Scientist: The target is antibiotic biosynthesis monooxygenase from Paracoccaceae, with this sequence: MRTVTLSGFLIARSLEEADRIAALLPAHAASTRAEPGCLSFEVWRSQADPVRFAVREVFADRAAFDRHQEALAASPWGRATSGVPRDYRITEGLAPAVLRGPVRPRERE

The starting nanobody, numbered sequentially along its chain, is: DVQLVESGGGLVQPGGSLRLSCAASGFTIDDYVMSWFRQAPGKEREFIGAIIRRSNSKYYAVSEKGRFTISRDNSKNTLYLQMNSLRPEDTAVYYCAAKKGLIGFLQSDFYDYWGQGTLVTVSS

In silico complex, binder last:
């Protein structure tokens, strides 16, 4: 089984945009985690640079990843973030079992 | 009409660098995804990375481990692939491709426009 892992940063163009993205994030995360084939979905807003959101997503296979891209295009999140720069890395792997538990957003202190 | 023309390929020693160019013409700014793929002899086309024109978003296959960088010239319709620390396994024909939208961008079958390719040979 070849998982698709995406990680990197979504980089809002302003703090106002970052605040709007953060407001949409809970609903987007819930919808994404409910998708068949979504194994993990985590987004954290950087405290050191609040326009940056760290992203890590894991999908069961390429088909699940493609369906997520389709769902994203039709979603309020997708529409709101369509112009927002991303810097992502994609890995297609054969052994996803080491991807245990999402990395929770860091609590300051 | 959309046209994509790659250039910059050639013979290079392991550890060397090359910069590939893809000149694009015939389309207007929208949600096009522009991507680099490569195909080694006897292998399927492999996704290298993509850039979305509108947002300047970049997606990279991790197999390069940061050796490759995608960029574009804002004043021109030109996509670049900077390849550093080249290895014999990077030997392939490198293709520039374009499609609308992100659905299926990891799959070569989903791309509407392709260049002819430029050969990169990394030989000891």
């Amino acid at each position: 089984m070849r998982t698709v892992t995406l990680s990197g940063f979504l980089i809002a163009r302003s703090l106002e945009e970052a605040d709007r993205i953060a407001a949409l994030l809970p609903a987007h995360a819930a919808s994404t985690r409910a998708e068949p084939g979504c194994l993990s979905f985590e987004v954290w807003r950087s405290q050191a640079d609040p326009v940056r959101f760290a992203v890590r997503e894991v999908f069961a296979d390429r088909a699940a990843f493609d369906r997520h891209q389709e769902a994203l295009a039709a979603s309020p999140w997708g529409r709101a973030t369509s112009g927002v720069p991303r810097d992502y890395r994609i890995t297609e792997g054969l052994a996803p079992a080491v991807l245990r538990g999402p990395v929770r957003p860091r609590e300051r202190e | 009409d959309v046209q994509l023309v790659e250039s910059g390929g050639g013979l290079v020693q392991p550890g060397g660098s090359l910069r590939l160019s893809c000149a694009a013409s015939g389309f207007t700014i929208d949600d096009y995804v522009m991507s680099w793929f490569r195909q080694a002899p006897g292998k399927e086309r492999e996704f290298i990375g993509a850039i979305i024109r509108r947002s300047n978003s970049k997606y990279y296959a991790v197999s390069e481990k940061g050796r490759f960088t995608i960029s574009r010239d804002n004043s021109k319709n030109t996509l670049y692939l900077q390849m550093n620390s080249l290895r014999p396994e990077d030997t392939a024909v490198y293709y520039c491709a374009a499609k609308k939208g992100l659905i299926g961008f990891l799959q070569s079958d989903f791309y509407d426009y392709w260049g002819q390719g430029t050969l990169v040979t990394v030989s000891s």

Colleague: All structures and binding outcomes here are computed, and none is confirmed by measurement.

Scientist: The binder's Y59, in CDR2, rests against target L6, Y88 and I90. Does Y59→T lose or gain affinity relative to the start?

Colleague: It loses a great deal of predicted affinity, so the start remains the working design. No reliable bound arrangement emerges. Threonine is probably too short to cover the hydrophobic strand surface that the aromatic ring reaches.

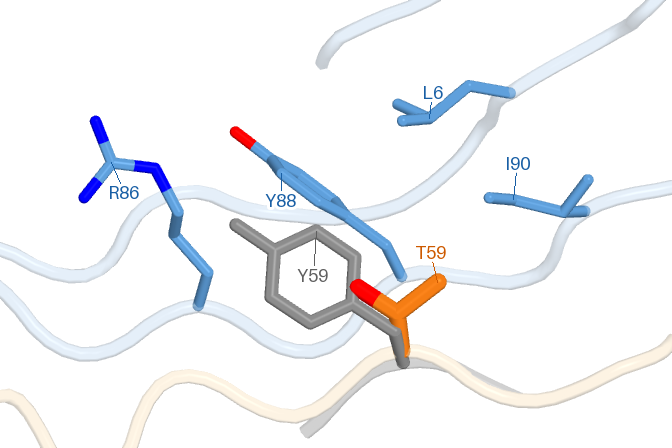
Binder Y59→T beside target L6, R86, Y88 and I90, with the old side chain gray, the new one orange and target residues blue. Dashes in these pictures mark polar contacts in a single prediction; only those that persist from model to model count as bonds in the text.

Scientist: K100, in the binder's CDR3, has no consistent target contact. What's the verdict on K100→R: tighter, looser or the same?

Colleague: Looser, by prediction, so lysine stays. Arginine keeps the positive charge and finds no lasting partner either, so the contacts don't explain the loss.

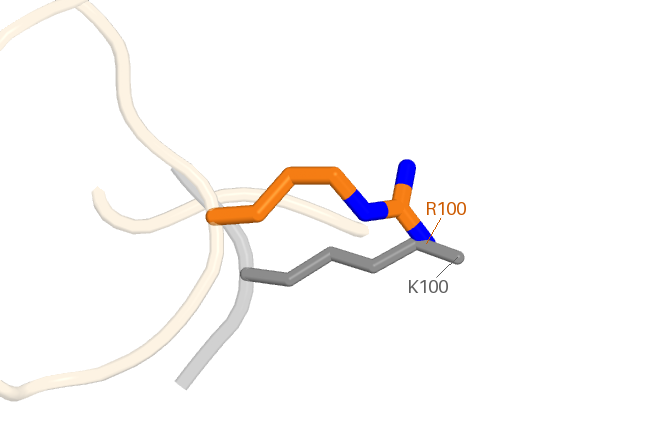
Binder K100→R, with no target residue near enough to draw.

Scientist: The binder's L106, in CDR3, nestles against target V4, R62, F65 and I90. Is binding better after L106→Y, or not?

Colleague: It's predicted to be worse, and leucine stays. Tyrosine keeps target F65 and I90 and hydrogen-bonds to E92, but leaves V4 and R62. Some contacts form elsewhere, including binder F47 with target I90, while binder S55 loses target G83 and binder Y59 loses target I90. The larger ring may unsettle the surrounding fit.

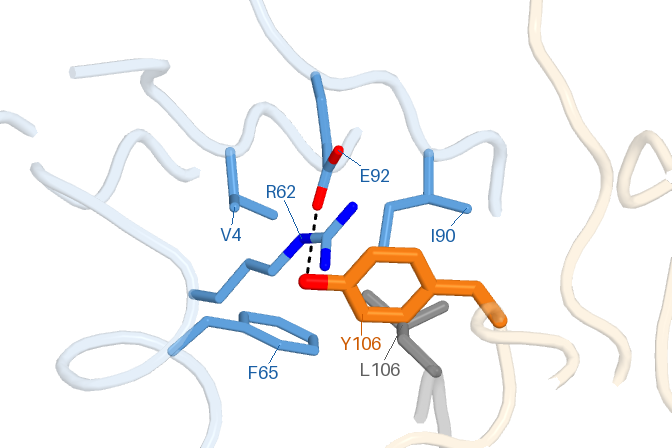
Binder L106→Y among target V4, R62, F65, I90 and E92.

Scientist: Next door, binder Q107 leans on target R62 and hydrogen-bonds to D66, both in a helix. Is Q107→M affinity-enhancing, reducing or neutral?

Colleague: Strongly affinity-reducing in the model, so it isn't kept. The binder can't be placed with confidence. A hydrophobic side chain probably sits poorly beside those charged residues.

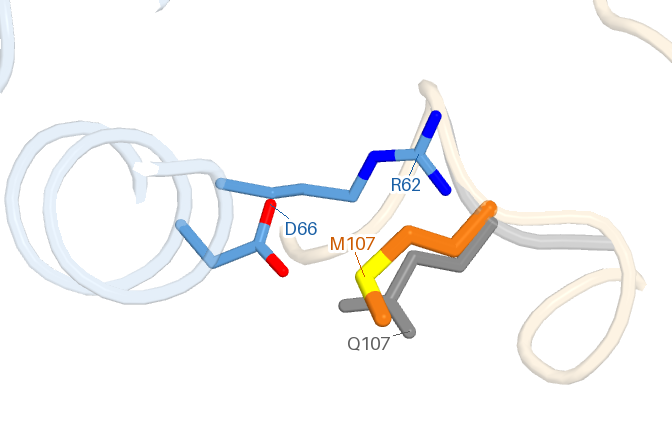
Binder Q107→M laid onto the working design's pose, beside target R62 and D66.

Scientist: The backbone of binder K58, in CDR2, hydrogen-bonds to the backbone of target R86 and Y88. Would swapping the working design for K58→A improve our hit?

Colleague: No, it's a predicted setback, and we keep lysine. The binder sits differently, and A58 has no stable contact. Although those bonds use the main chain, a larger side chain may help hold the strand in shape for pairing.

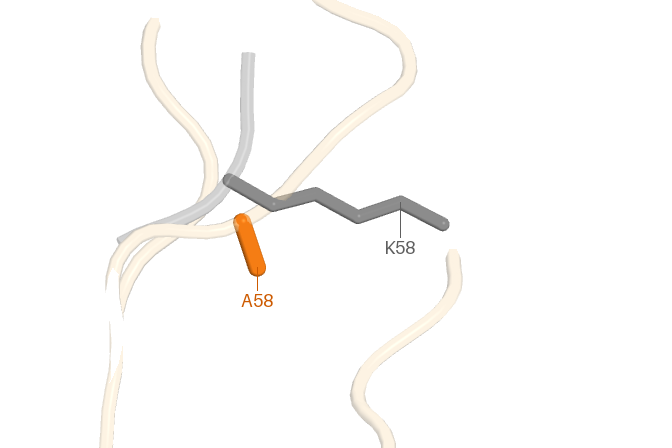
Binder K58→A, with the old binder laid onto the new pose and no target residue near enough to draw.

Scientist: Binder S55, also in CDR2, touches G83 in a target loop. Would S55→G likely compromise the binder's hold?

Colleague: Yes, the predicted hold weakens sharply, so serine stays. No convincing complex forms. Glycine removes the side chain and frees the backbone, which may leave this turn too floppy.

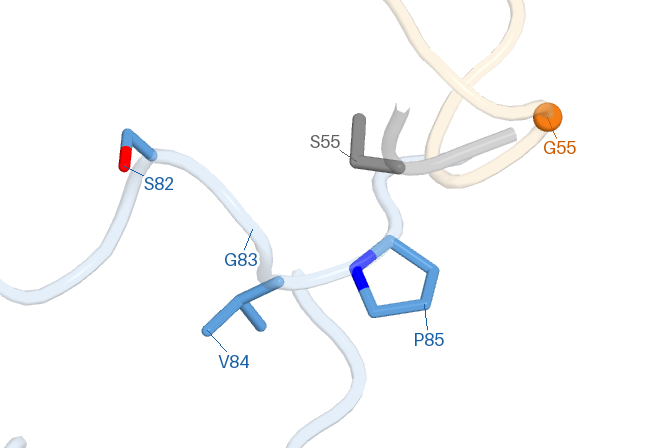
Binder S55→G laid onto the working design's pose, near target S82, G83, V84 and P85.

Scientist: The binder's S57, in CDR2, hydrogen-bonds to the backbone of target V84 and R86 and lies against R86. Does S57→E lose or gain affinity?

Colleague: It's predicted to lose heavily and is dropped. Its placement on the target is uncertain. Glutamate is probably too long for a spot so near the target's backbone, and it can't donate a hydrogen bond as serine does.

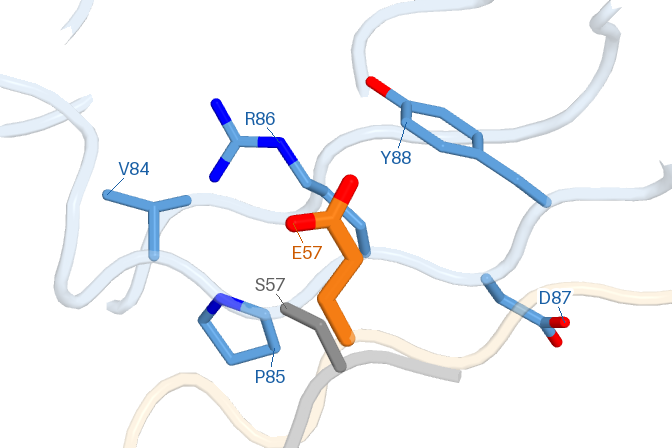
Binder S57→E laid onto the working design's pose, beside target V84, P85, R86, D87 and Y88.

Scientist: Back to binder L106, against target V4, R62, F65 and I90. Your verdict on L106→I: tighter, looser or the same?

Colleague: Much looser in the prediction, so leucine remains. There's no trustworthy pose to inspect. Isoleucine is the same size but branches nearer the backbone, which suggests that shape matters here as well as hydrophobicity.

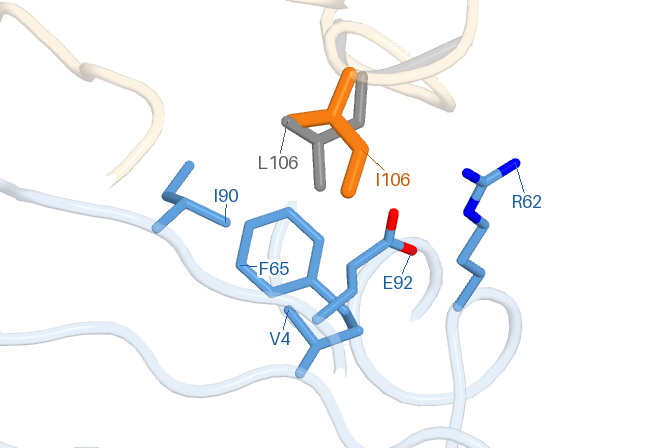
Binder L106→I among target V4, R62, F65, I90 and E92.

Scientist: G104, in the binder's CDR3, only grazes target D66. Is binding better after G104→K, or not?

Colleague: Better, yes, as modelled, and this becomes the working design. Lysine lies against target D66. The added contact probably helps, and a positive charge should suit this acidic part of the helix, though no salt bridge appears.

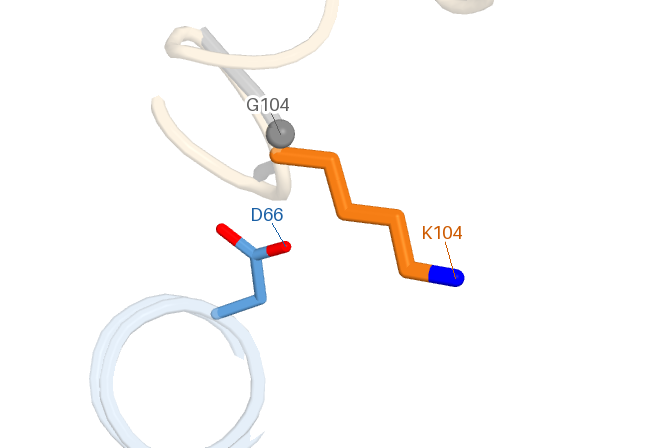
Binder G104→K beside target D66.

Scientist: With K104 in place, binder S57 still bonds to the backbone of target V84 and R86. How would you categorise S57→N: enhancing, reducing or neutral?

Colleague: It greatly reduces computed affinity, so serine stays. The model settles on no dependable arrangement. Asparagine can hydrogen-bond, but its larger amide probably can't fit where the hydroxyl does.

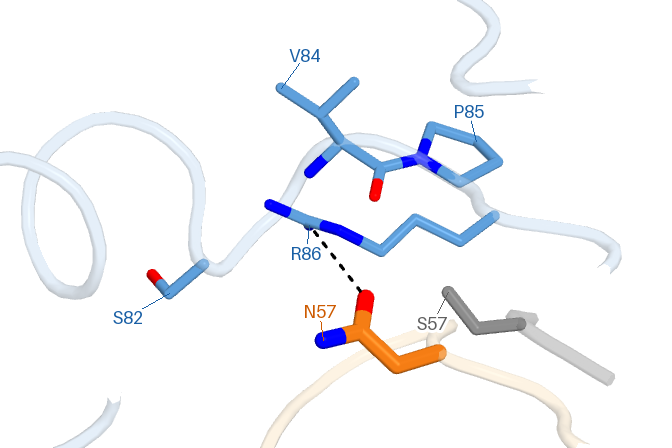
Binder S57→N near target S82, V84, P85 and R86.

Scientist: Binder S55 now touches target G83 and V84. Would replacing the working design with S55→E improve our hit?

Colleague: No, it's a large predicted setback and isn't carried forward. Glutamate keeps target G83 but loses V84. Taken with the glycine result, this suggests the turn needs a small, uncharged side chain.

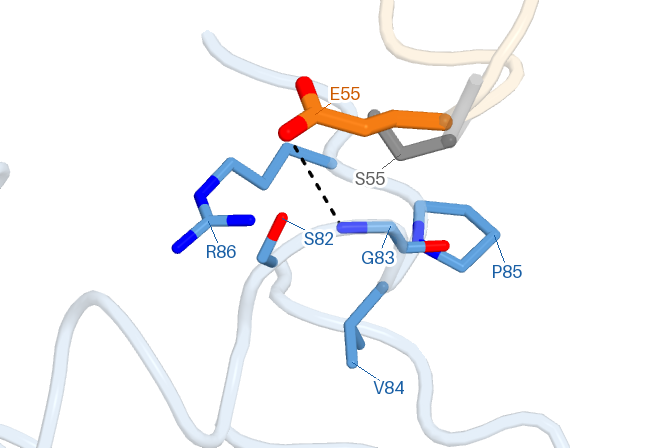
Binder S55→E beside target S82, G83, V84, P85 and R86.

Scientist: Binder Q107 still meets target R62 and hydrogen-bonds to D66. Would Q107→S likely compromise the hold?

Colleague: Unlikely; the hold is expected to tighten, and S107 joins K104 in the working design. Serine only brushes target R62, and the bond to D66 is gone, so the contacts don't account for the gain. Perhaps a small polar residue suits this charged edge better than long glutamine or hydrophobic methionine.

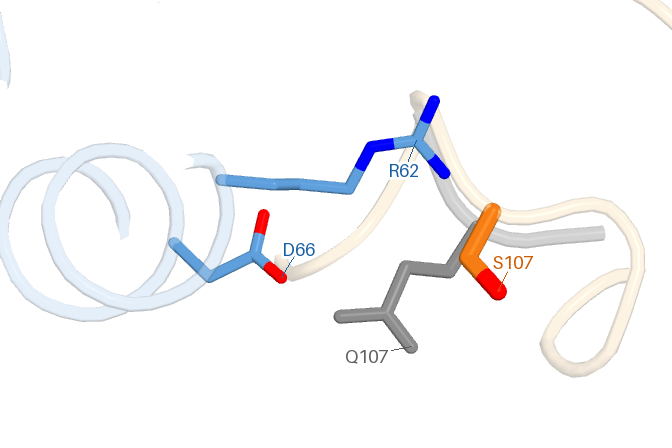
Binder Q107→S beside target R62 and D66.

Scientist: R53, in the binder's CDR2, has no regular partner on the target. Does R53→W lose or gain affinity?

Colleague: It gains predicted affinity, so W53 enters the working design too. Tryptophan makes no persistent target contact either. An indirect effect on the loop's shape is possible, but the cause is unclear.

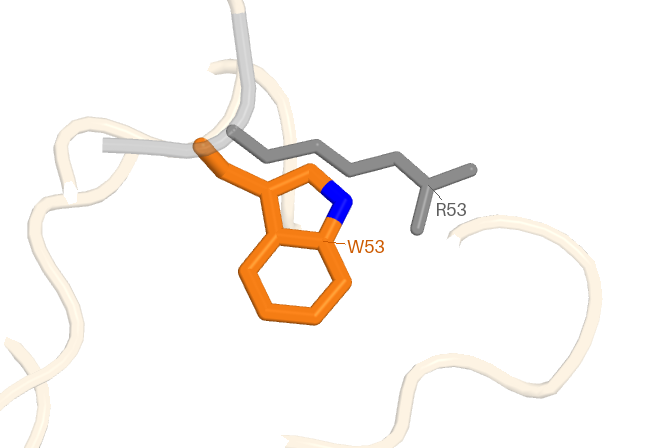
Binder R53→W, with no target residue near enough to draw.

Scientist: The binder's L102, in CDR3, just skims target Q69. Give a verdict on L102→H: tighter, looser or the same?

Colleague: Looser, as computed, so leucine stays. Histidine also skims Q69. Binder I103 gains contact with target Q69 and binder K104 forms a salt bridge with target E70, but binder F105 loses target I90. That hydrophobic contact may be worth more than the additions.

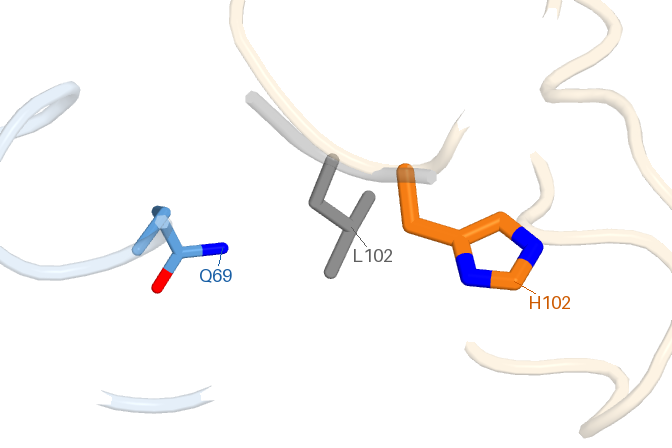
Binder L102→H beside target Q69.

Scientist: Binder K58 still pairs, backbone to backbone, with target R86 and Y88. Is binding better after K58→Y, or not?

Colleague: Not better; predicted binding is about unchanged, and lysine stays. Tyrosine preserves the same backbone bonds. The positive charge therefore seems dispensable, and either large side chain may support the strand in a way alanine doesn't.

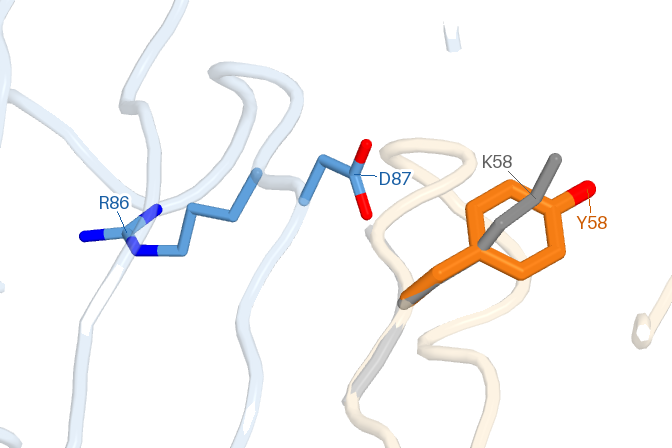
Binder K58→Y near target R86 and D87.

Scientist: Take binder S57 again, bonded to the backbone of target V84 and R86. Is S57→I affinity-enhancing, reducing or neutral?

Colleague: Severely affinity-reducing in the prediction, so it's set aside. Isoleucine presses against target R86 and Y88, but the hydrogen bonds vanish, and binder S55 loses target G83. As with glutamate and asparagine, the likely problem is replacing a compact hydroxyl with something bulkier.

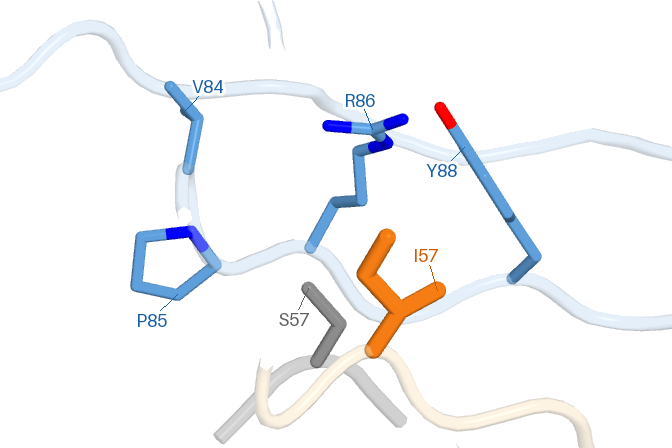
Binder S57→I beside target V84, P85, R86 and Y88.

Scientist: Which design comes out best overall?

Colleague: The one carrying R53→W, G104→K and Q107→S. Its predicted binding is far better than the start's, and its interface is modelled with confidence. Its sequence is: DVQLVESGGGLVQPGGSLRLSCAASGFTIDDYVMSWFRQAPGKEREFIGAIIWRSNSKYYAVSEKGRFTISRDNSKNTLYLQMNSLRPEDTAVYYCAAKKGLIKFLSSDFYDYWGQGTLVTVSS

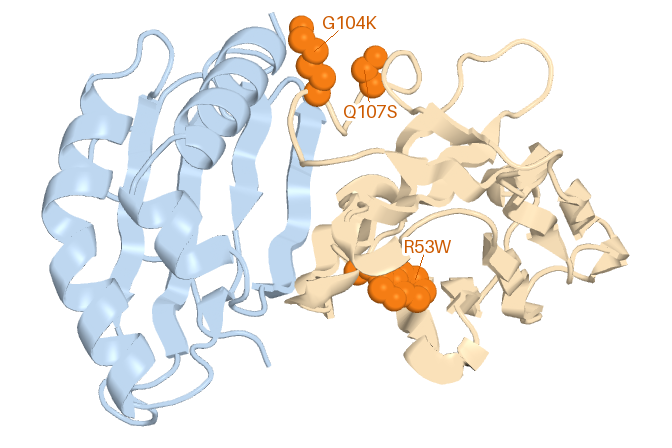
The whole final complex, with the target pale blue, the binder pale orange and the side chains that differ from the start as orange spheres.

Scientist: So what does this target want from a binder?

Colleague: The predictions favor a binder that pairs with the target's strand, using the backbone of binder K58, Y60 and V62 against target R86, Y88 and I90. Binder position 58 accepts lysine or tyrosine, while alanine does worse. Beside the target's G83 to R86 stretch, the predictions favor serine at binder positions 55 and 57.

For hydrophobic packing, they favor the binder's aromatic Y59 over target L6, Y88 and I90, and binder F105 and L106 over target F65 and I90. Along the target helix, they prefer lysine at binder 104 next to target D66, a small polar serine at 107, and leucine over histidine at 102. Tryptophan at binder 53 and lysine at 100 are also favored, for reasons the contacts don't reveal.

On the binder, the predictions argue against shrinking 59 to threonine, putting glycine or glutamate at 55, enlarging 57, reshaping the leucine at 106, or placing methionine at 107 beside the target's charged residues.